# Substitutions in a nanobody against a NifU C-terminal domain

The target is the NIF system FeS cluster assembly NifU C-terminal domain-containing protein.

Target sequence: MQDKVKDVLDKVRPYLVRDGGNVELVGIEGGTVKVKLVGACAGCPHSQMTLKNGIEKILKQEIPEVTEVVAV

Starting nanobody, numbered sequentially along its chain: QVQLQESGGGLVQAGGSLRLSCAASGSTDSIDDMGWYRQAPGKEREQVAGIRSDGSIDYADSVKGRFTISRDNDTVYLQMNSLKPEDTAVYYCAALIVGDSVDEPFERYWGQGTQVTVSS

A model of the two together, with the target as the first chain:
Amino acid sequence: MQDKVKDVLDKVRPYLVRDGGNVELVGIEGGTVKVKLVGACAGCPHSQMTLKNGIEKILKQEIPEVTEVVAV
Amino acid sequence: QVQLQESGGGLVQAGGSLRLSCAASGSTDSIDDMGWYRQAPGKEREQVAGIRSDGSIDYADSVKGRFTISRDNDTVYLQMNSLKPEDTAVYYCAALIVGDSVDEPFERYWGQGTQVTVSS
């Protein structure tokens, strides 16, 4: 599961970098994927919640074992 | 495809108020986030306020307590009160769609921008 999660995040990352942000995989516990949204949080073009929810949607679609994504 | 139309900009004295409007058209059912950005001369574009499809709202620290974002169907508003000269910028409406494919996970659309000028 970790390799699949990394592959998905790598495909999403360019879209976050374009907006001044980035994403790092912190860890996976069961079906919960922990990510860190980095970059200029004050300068991020969108709230971290919308980006986290979008990453969660894509991860769940690509990896059925993923049940939630949390931002740490 | 989404098209965004801003209106409501103009010249105003410090301490005054303006209300910006952004009407979205096209494939608007899929919009996950709408918001306002601004760009002052010689500076990078920055987010001012955002409103998500679930109704949650965020503001930049520099405008909290002075600006209010709201949404009515496919139109988003920015009420700007207690305006300061440093609020002078071109204000852009933006929309974000969270895609359904890892190959295109986000789509962003911009309006043409509306000038806001606050004189002292």

All structures and effects described here are computed, and none is confirmed by experiment.

1. The first mutant is Gly99Ala/Ser101Asp, in the nanobody's CDR3. Gly99 makes a backbone hydrogen bond to target Lys57, while Ser101 grazes target Ile58 and Gln61. Predicted binding is weaker, and the starting design remains the current lead. No reliable complex emerges. The loop may need glycine's conformational freedom, but the added charge could equally be responsible.

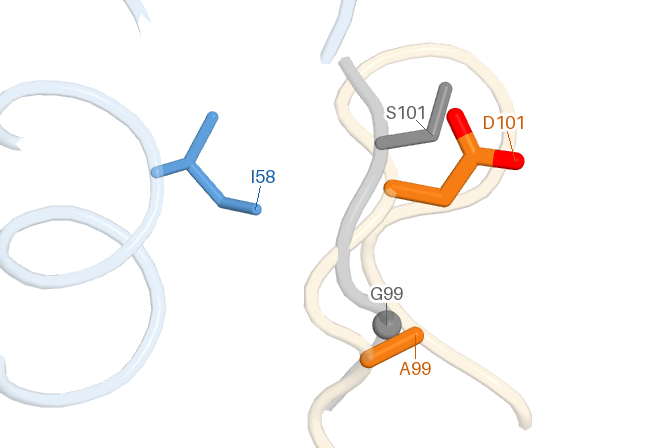
Gly99Ala/Ser101Asp near target Ile58, with old side chains gray, new ones orange and target residues blue. Throughout, dashed lines are the polar contacts of just the one model drawn; the description keeps to bonds found in a majority of the models.

2. Val98Phe/Asp103Gln alters CDR3 where Val98 rests on target Gly54 and Asp103 forms a backbone hydrogen bond with target Tyr15. The calculation disfavors the pair and finds no dependable binding mode. A phenyl ring may be too bulky against the helix, although its effect is not isolated.

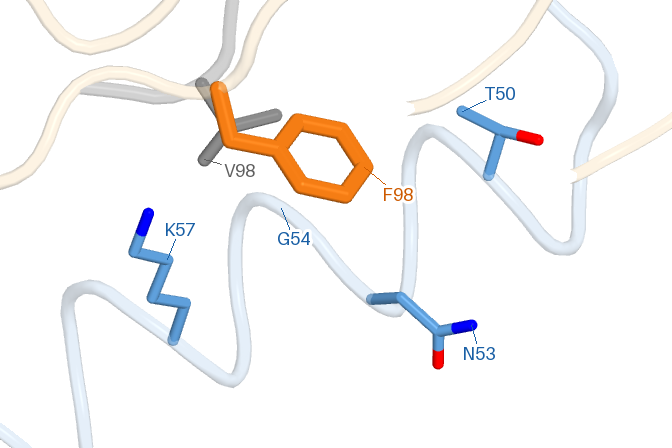
Val98Phe beside target Thr50, Asn53, Gly54 and Lys57.

3. Ser30Arg/Val102Ile combines a CDR1 position without lasting target contact and a CDR3 valine lying against target Lys11, Ile58 and Glu62. Predicted binding is much stronger, and this mutant becomes the current lead. Arg30 makes no lasting contact either, while Ile102 keeps the valine's partners and also reaches target Val8. Elsewhere, nanobody Gln47 meets target Cys41, Ser56 meets target His46, and Asp58 hydrogen-bonds to the backbone of target Ser47. Better filling of a hydrophobic recess is a plausible cause, but neither substitution is tested alone.

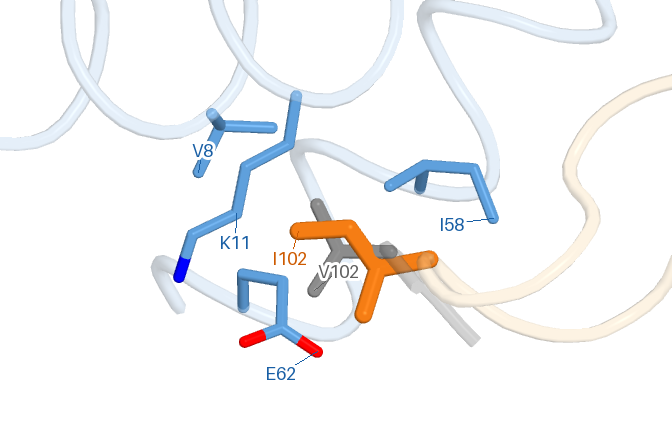
Val102Ile among target Val8, Lys11, Ile58 and Glu62.

4. Met34Val replaces a CDR1 residue that has no persistent contact with the target. The substitution is disfavored by the calculation. Val34 brushes target His46, and nanobody Asp33 and Leu96 gain contacts, but nanobody Gln47, Ser56 and Asp58 lose their packing on target Cys41, His46 and Cys44, respectively. Position 34 usually faces a nanobody's core, so a shorter, branched residue may shift the binding surface indirectly.

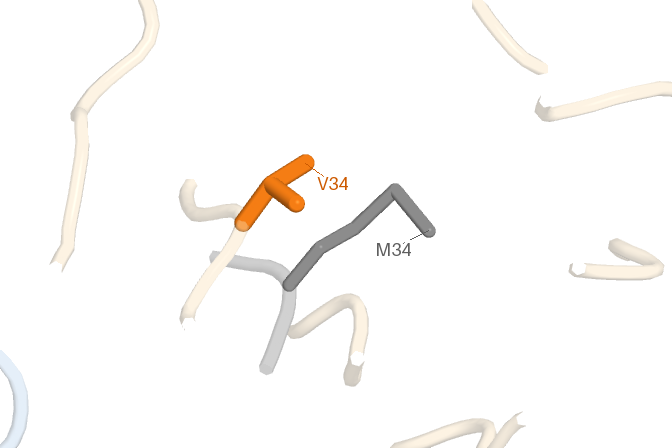
Met34Val, with no target residue near enough to be drawn.

5. In Tyr59Ser/Val98Thr, both original residues touch the target lightly: CDR2 Tyr59 at Ala42, Gly43 and Cys44, and CDR3 Val98 at Thr50, Gly54 and Lys57. Much weaker binding is predicted. Ser59 only skims target Cys44, and Thr98 sits on target Gly54. Nanobody Asp33 and Leu96 engage target Thr50, but CDR2 loses hydrogen bonds to Thr50 and the His46 backbone. This suggests a shift in the interface that costs more than it gains.

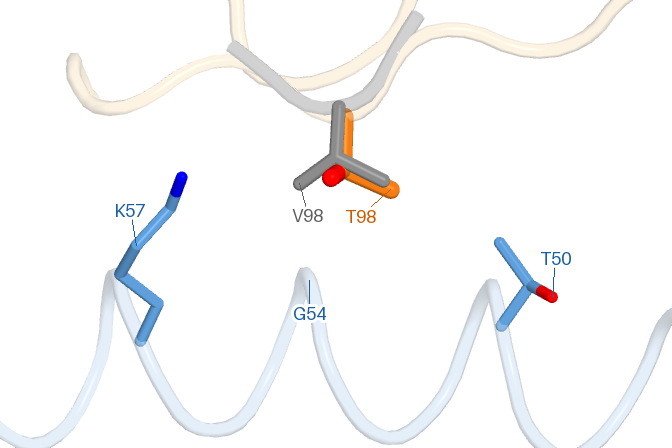
Val98Thr with target Thr50, Gly54 and Lys57.

6. Asp58Ile/Asp103Leu exchanges acidic residues for hydrophobic ones. CDR2 Asp58 lies against target Cys44 and His46 and hydrogen-bonds to the backbone of His46 and Ser47, while Asp103 has its backbone bond to target Tyr15. The calculation strongly disfavors this mutant, and its placement is uncertain. A carboxylate suits the exposed amide groups at the start of a helix, which isoleucine cannot satisfy, though Leu103 may also contribute.

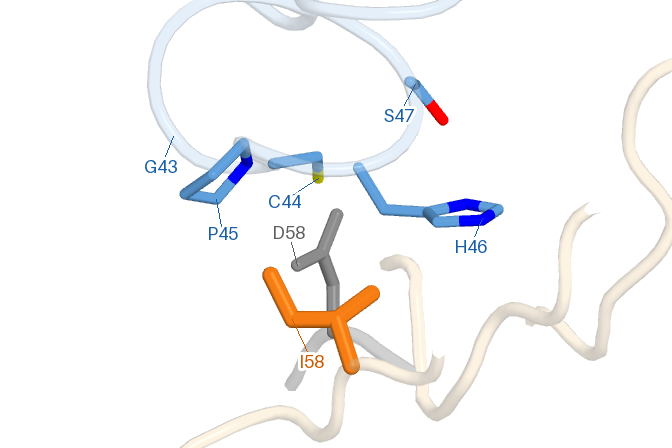
Asp58Ile next to target Gly43, Cys44, Pro45, His46 and Ser47.

7. Arg52Gln changes a CDR2 residue that leans on target His46 and hydrogen-bonds to target Thr50. Predicted binding is stronger, making this the current lead. Gln52 preserves both interactions, and nanobody Asp58 gains a hydrogen bond to target His46. The shorter, neutral amide probably does the arginine's job with less crowding and without a charge to bury.

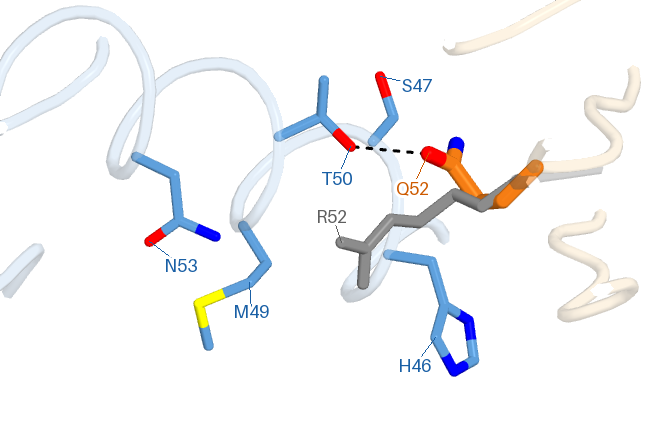
Arg52Gln near target His46, Ser47, Met49, Thr50 and Asn53.

8. Gln52Asn/Ser101Val shortens the glutamine spanning target His46 and Thr50 and replaces the serine that skirts target Ile58 and Gln61. Binding is predicted to be far weaker, with no trustworthy arrangement of the two proteins. Asparagine may fall short of Thr50, or valine may distort CDR3.

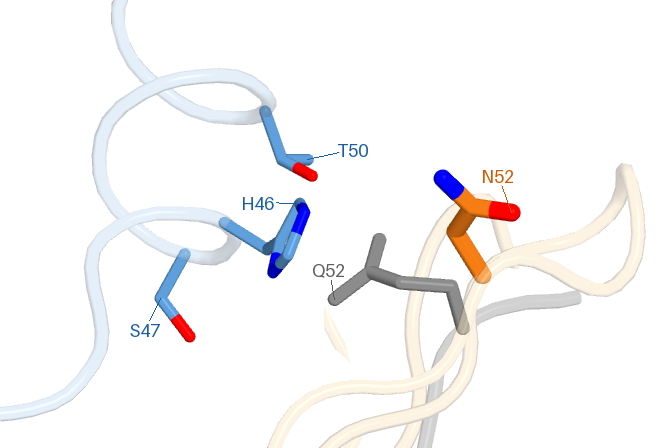
Gln52Asn with target His46, Ser47 and Thr50.

9. Ser101His/Phe106Val pairs the same peripheral serine with a CDR3 phenylalanine nestled among target Tyr15, Leu16, Leu51, Gly54 and Ile55. This combination is heavily disfavored by the calculation, which cannot settle on a complex. Valine would probably leave much of this hydrophobic groove empty, although the effect of His101 is unresolved.

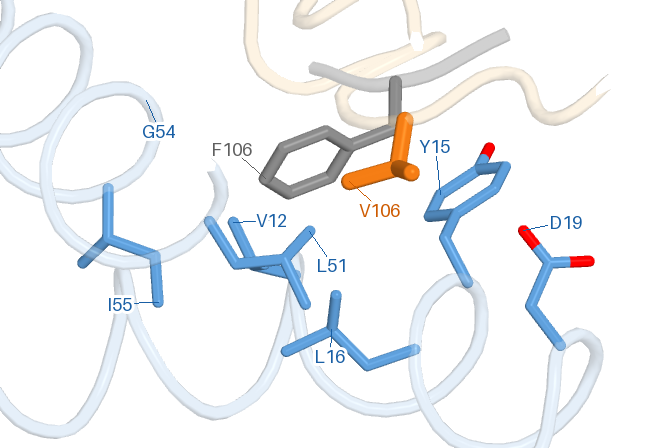
Phe106Val amid target Val12, Tyr15, Leu16, Leu51, Gly54 and Ile55.

10. Gln52Asp/Glu104Thr revisits the glutamine at target His46 and Thr50, along with a CDR3 glutamate that just reaches target Tyr15. Predicted binding is much weaker. Asp52 hydrogen-bonds to target His46 but no longer to Thr50, and Thr104 remains marginal. Nanobody Ser56 and Asp58 lose contacts with target His46 and Ser47, while Leu96 and Phe106 gain packing. A short acid at position 52 may compete with nanobody Asp58 for the histidine, though a role for Thr104 is not excluded.

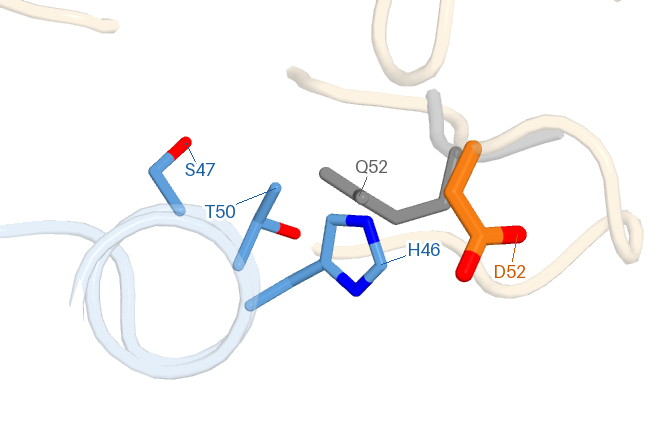
Gln52Asp beside target His46, Ser47 and Thr50.

11. Phe106His changes only the ring that sits among target Tyr15, Leu16, Leu51, Gly54 and Ile55. The calculation disfavors it by a wide margin and yields no credible complex. Histidine is also flat and aromatic, but it is smaller and polar, so burying it among these residues is probably costly.

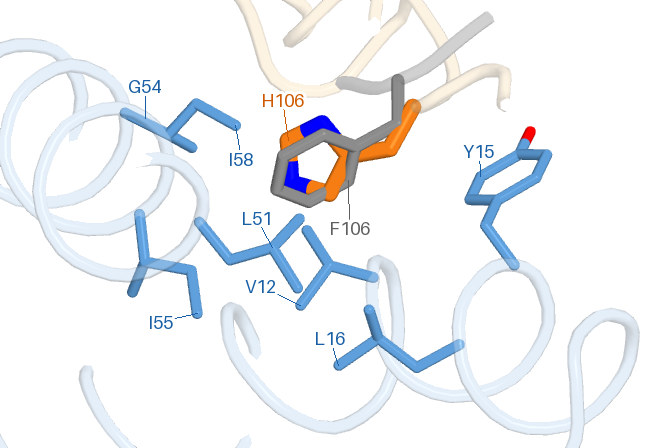
Phe106His surrounded by target Val12, Tyr15, Leu16, Leu51, Ile55 and Ile58.

12. Gly99Asn/Phe106Ile replaces that ring together with the glycine whose backbone bonds to target Lys57. Far weaker binding is predicted, and the nanobody's position is unresolved. Isoleucine is hydrophobic but lacks phenylalanine's reach and flat face, which may matter in the groove. Losing the glycine could also account for the result.

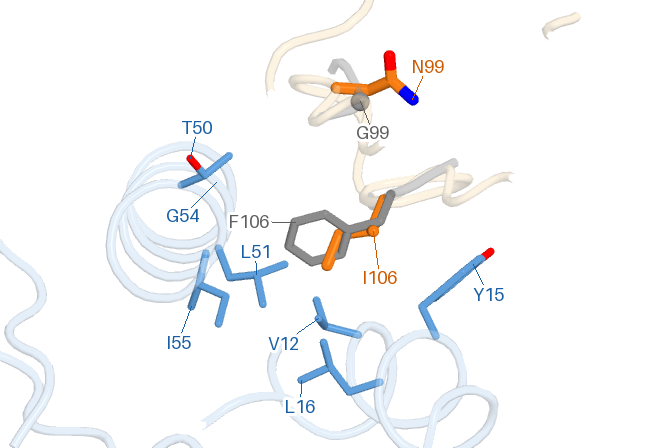
Gly99Asn/Phe106Ile with target Val12, Tyr15, Leu16, Thr50, Leu51, Gly54 and Ile55.

13. Pro105Phe enlarges a CDR3 residue tucked against target Val12, Tyr15 and Ile58. It is strongly disfavored by the calculation, with no well-defined complex. Proline probably both fits this space and stiffens the loop beside nanobody Phe106, whereas another phenyl ring adds bulk and removes that restraint.

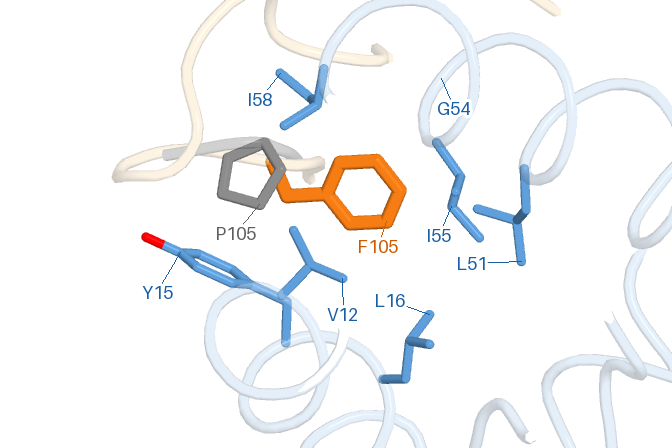
Pro105Phe near target Val12, Tyr15, Leu16, Ile55 and Ile58.

14. Asp33Glu/Ser56Lys lengthens CDR1 Asp33, which only grazes target Ser47, and CDR2 Ser56, which rests on target His46. Predicted binding is stronger, and the mutant takes over as the current lead. Glu33 packs against and hydrogen-bonds to target Ser47, while Lys56 stays on His46. Hydrogen bonds from nanobody Gln47 to target Ser47 and from nanobody Asp58 to target His46 disappear, although Asp58 keeps its bonds to the target backbone. Glutamate's extra reach may explain the gain, but Lys56 could share the credit.

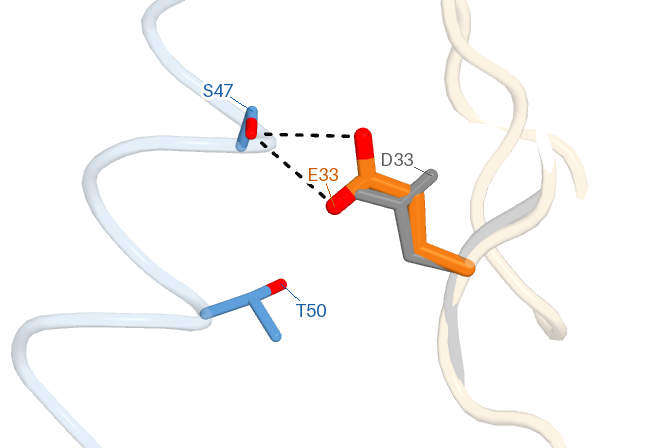
Asp33Glu with target Ser47 and Thr50.

15. Ser101Pro/Ile102Leu alters the serine near target Ile58 and Gln61 and the isoleucine lodged among target Val8, Lys11, Ile58 and Glu62. Binding is predicted to be much weaker, and no firm docking geometry is found. Proline may bend the loop, or leucine's different branching may fit the recess poorly.

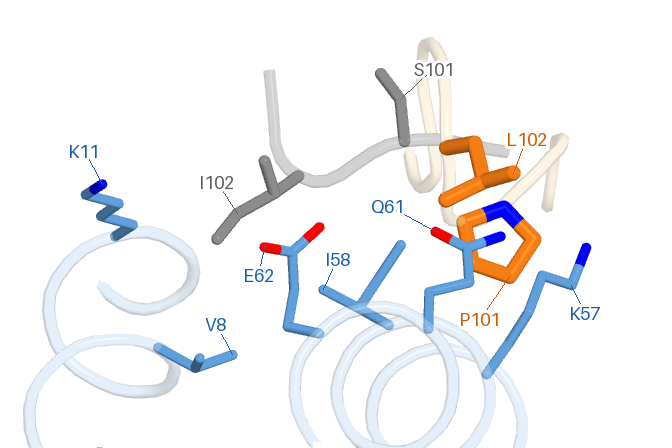
Ser101Pro/Ile102Leu laid onto the earlier design's pose, with target Val8, Lys11, Lys57, Ile58, Gln61 and Glu62.

16. Asp32Tyr replaces a CDR1 aspartate in glancing contact with target Thr50. The calculation strongly disfavors it and does not place the nanobody reliably. So light a contact does not explain the size of the effect, though the large ring might disturb CDR1.

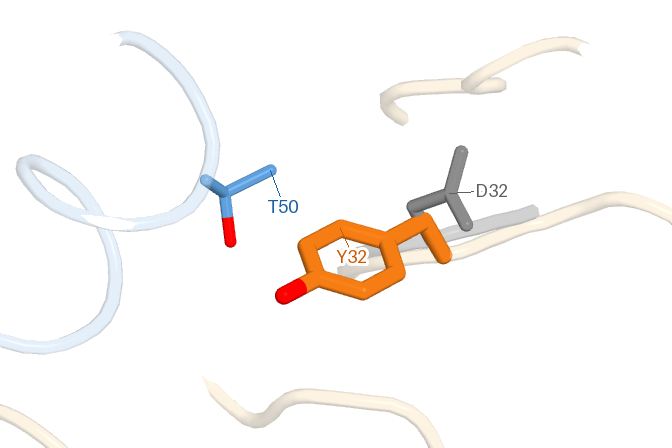
Asp32Tyr laid onto the earlier design's pose, near target Thr50.

The best design is mutant 14, which carries Ser30Arg/Asp33Glu/Arg52Gln/Ser56Lys/Val102Ile. Its interface is modelled with confidence, and its predicted binding is much stronger than that of the starting nanobody.

Final sequence: QVQLQESGGGLVQAGGSLRLSCAASGSTDRIDEMGWYRQAPGKEREQVAGIQSDGKIDYADSVKGRFTISRDNDTVYLQMNSLKPEDTAVYYCAALIVGDSIDEPFERYWGQGTQVTVSS

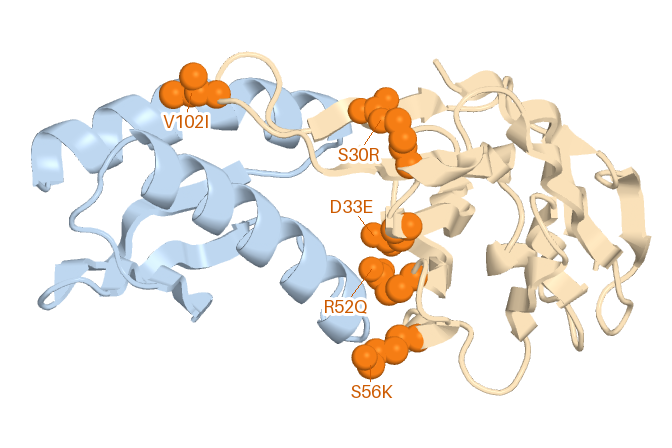
The final complex, with the target pale blue, the nanobody pale orange and side chains that differ from the start as orange spheres.

The predictions favor a binder that serves both a hydrophobic and a polar region of this target. On the hydrophobic helical face, they favor a large nonpolar ring at nanobody position 106, against target Tyr15, Leu16, Leu51 and Ile55, with a compact proline at 105 and a branched aliphatic residue at 102, where isoleucine reaches target Val8. Around this core, nanobody Gly99 and Asp103 make backbone hydrogen bonds with target Lys57 and Tyr15, while Asp100 and Arg108 form salt bridges with target Lys57 and Asp19.

In the polar region, from target Cys44 to Thr50, the predictions favor hydrogen-bonding side chains of the right length: nanobody Asp58 at the His46 and Ser47 backbone, a neutral Gln52 reaching Thr50, and Glu33 reaching Ser47. Nanobody Gln47 and Lys56 add packing on target Cys44 and His46.

The clearest changes to avoid, each disfavored on its own, are histidine at nanobody position 106, phenylalanine at 105, tyrosine at 32 and valine at 34. Shortening Gln52, or replacing nanobody Asp58, Val98, Gly99, Ser101 or Asp103, also looks unpromising, although that evidence comes only from paired substitutions.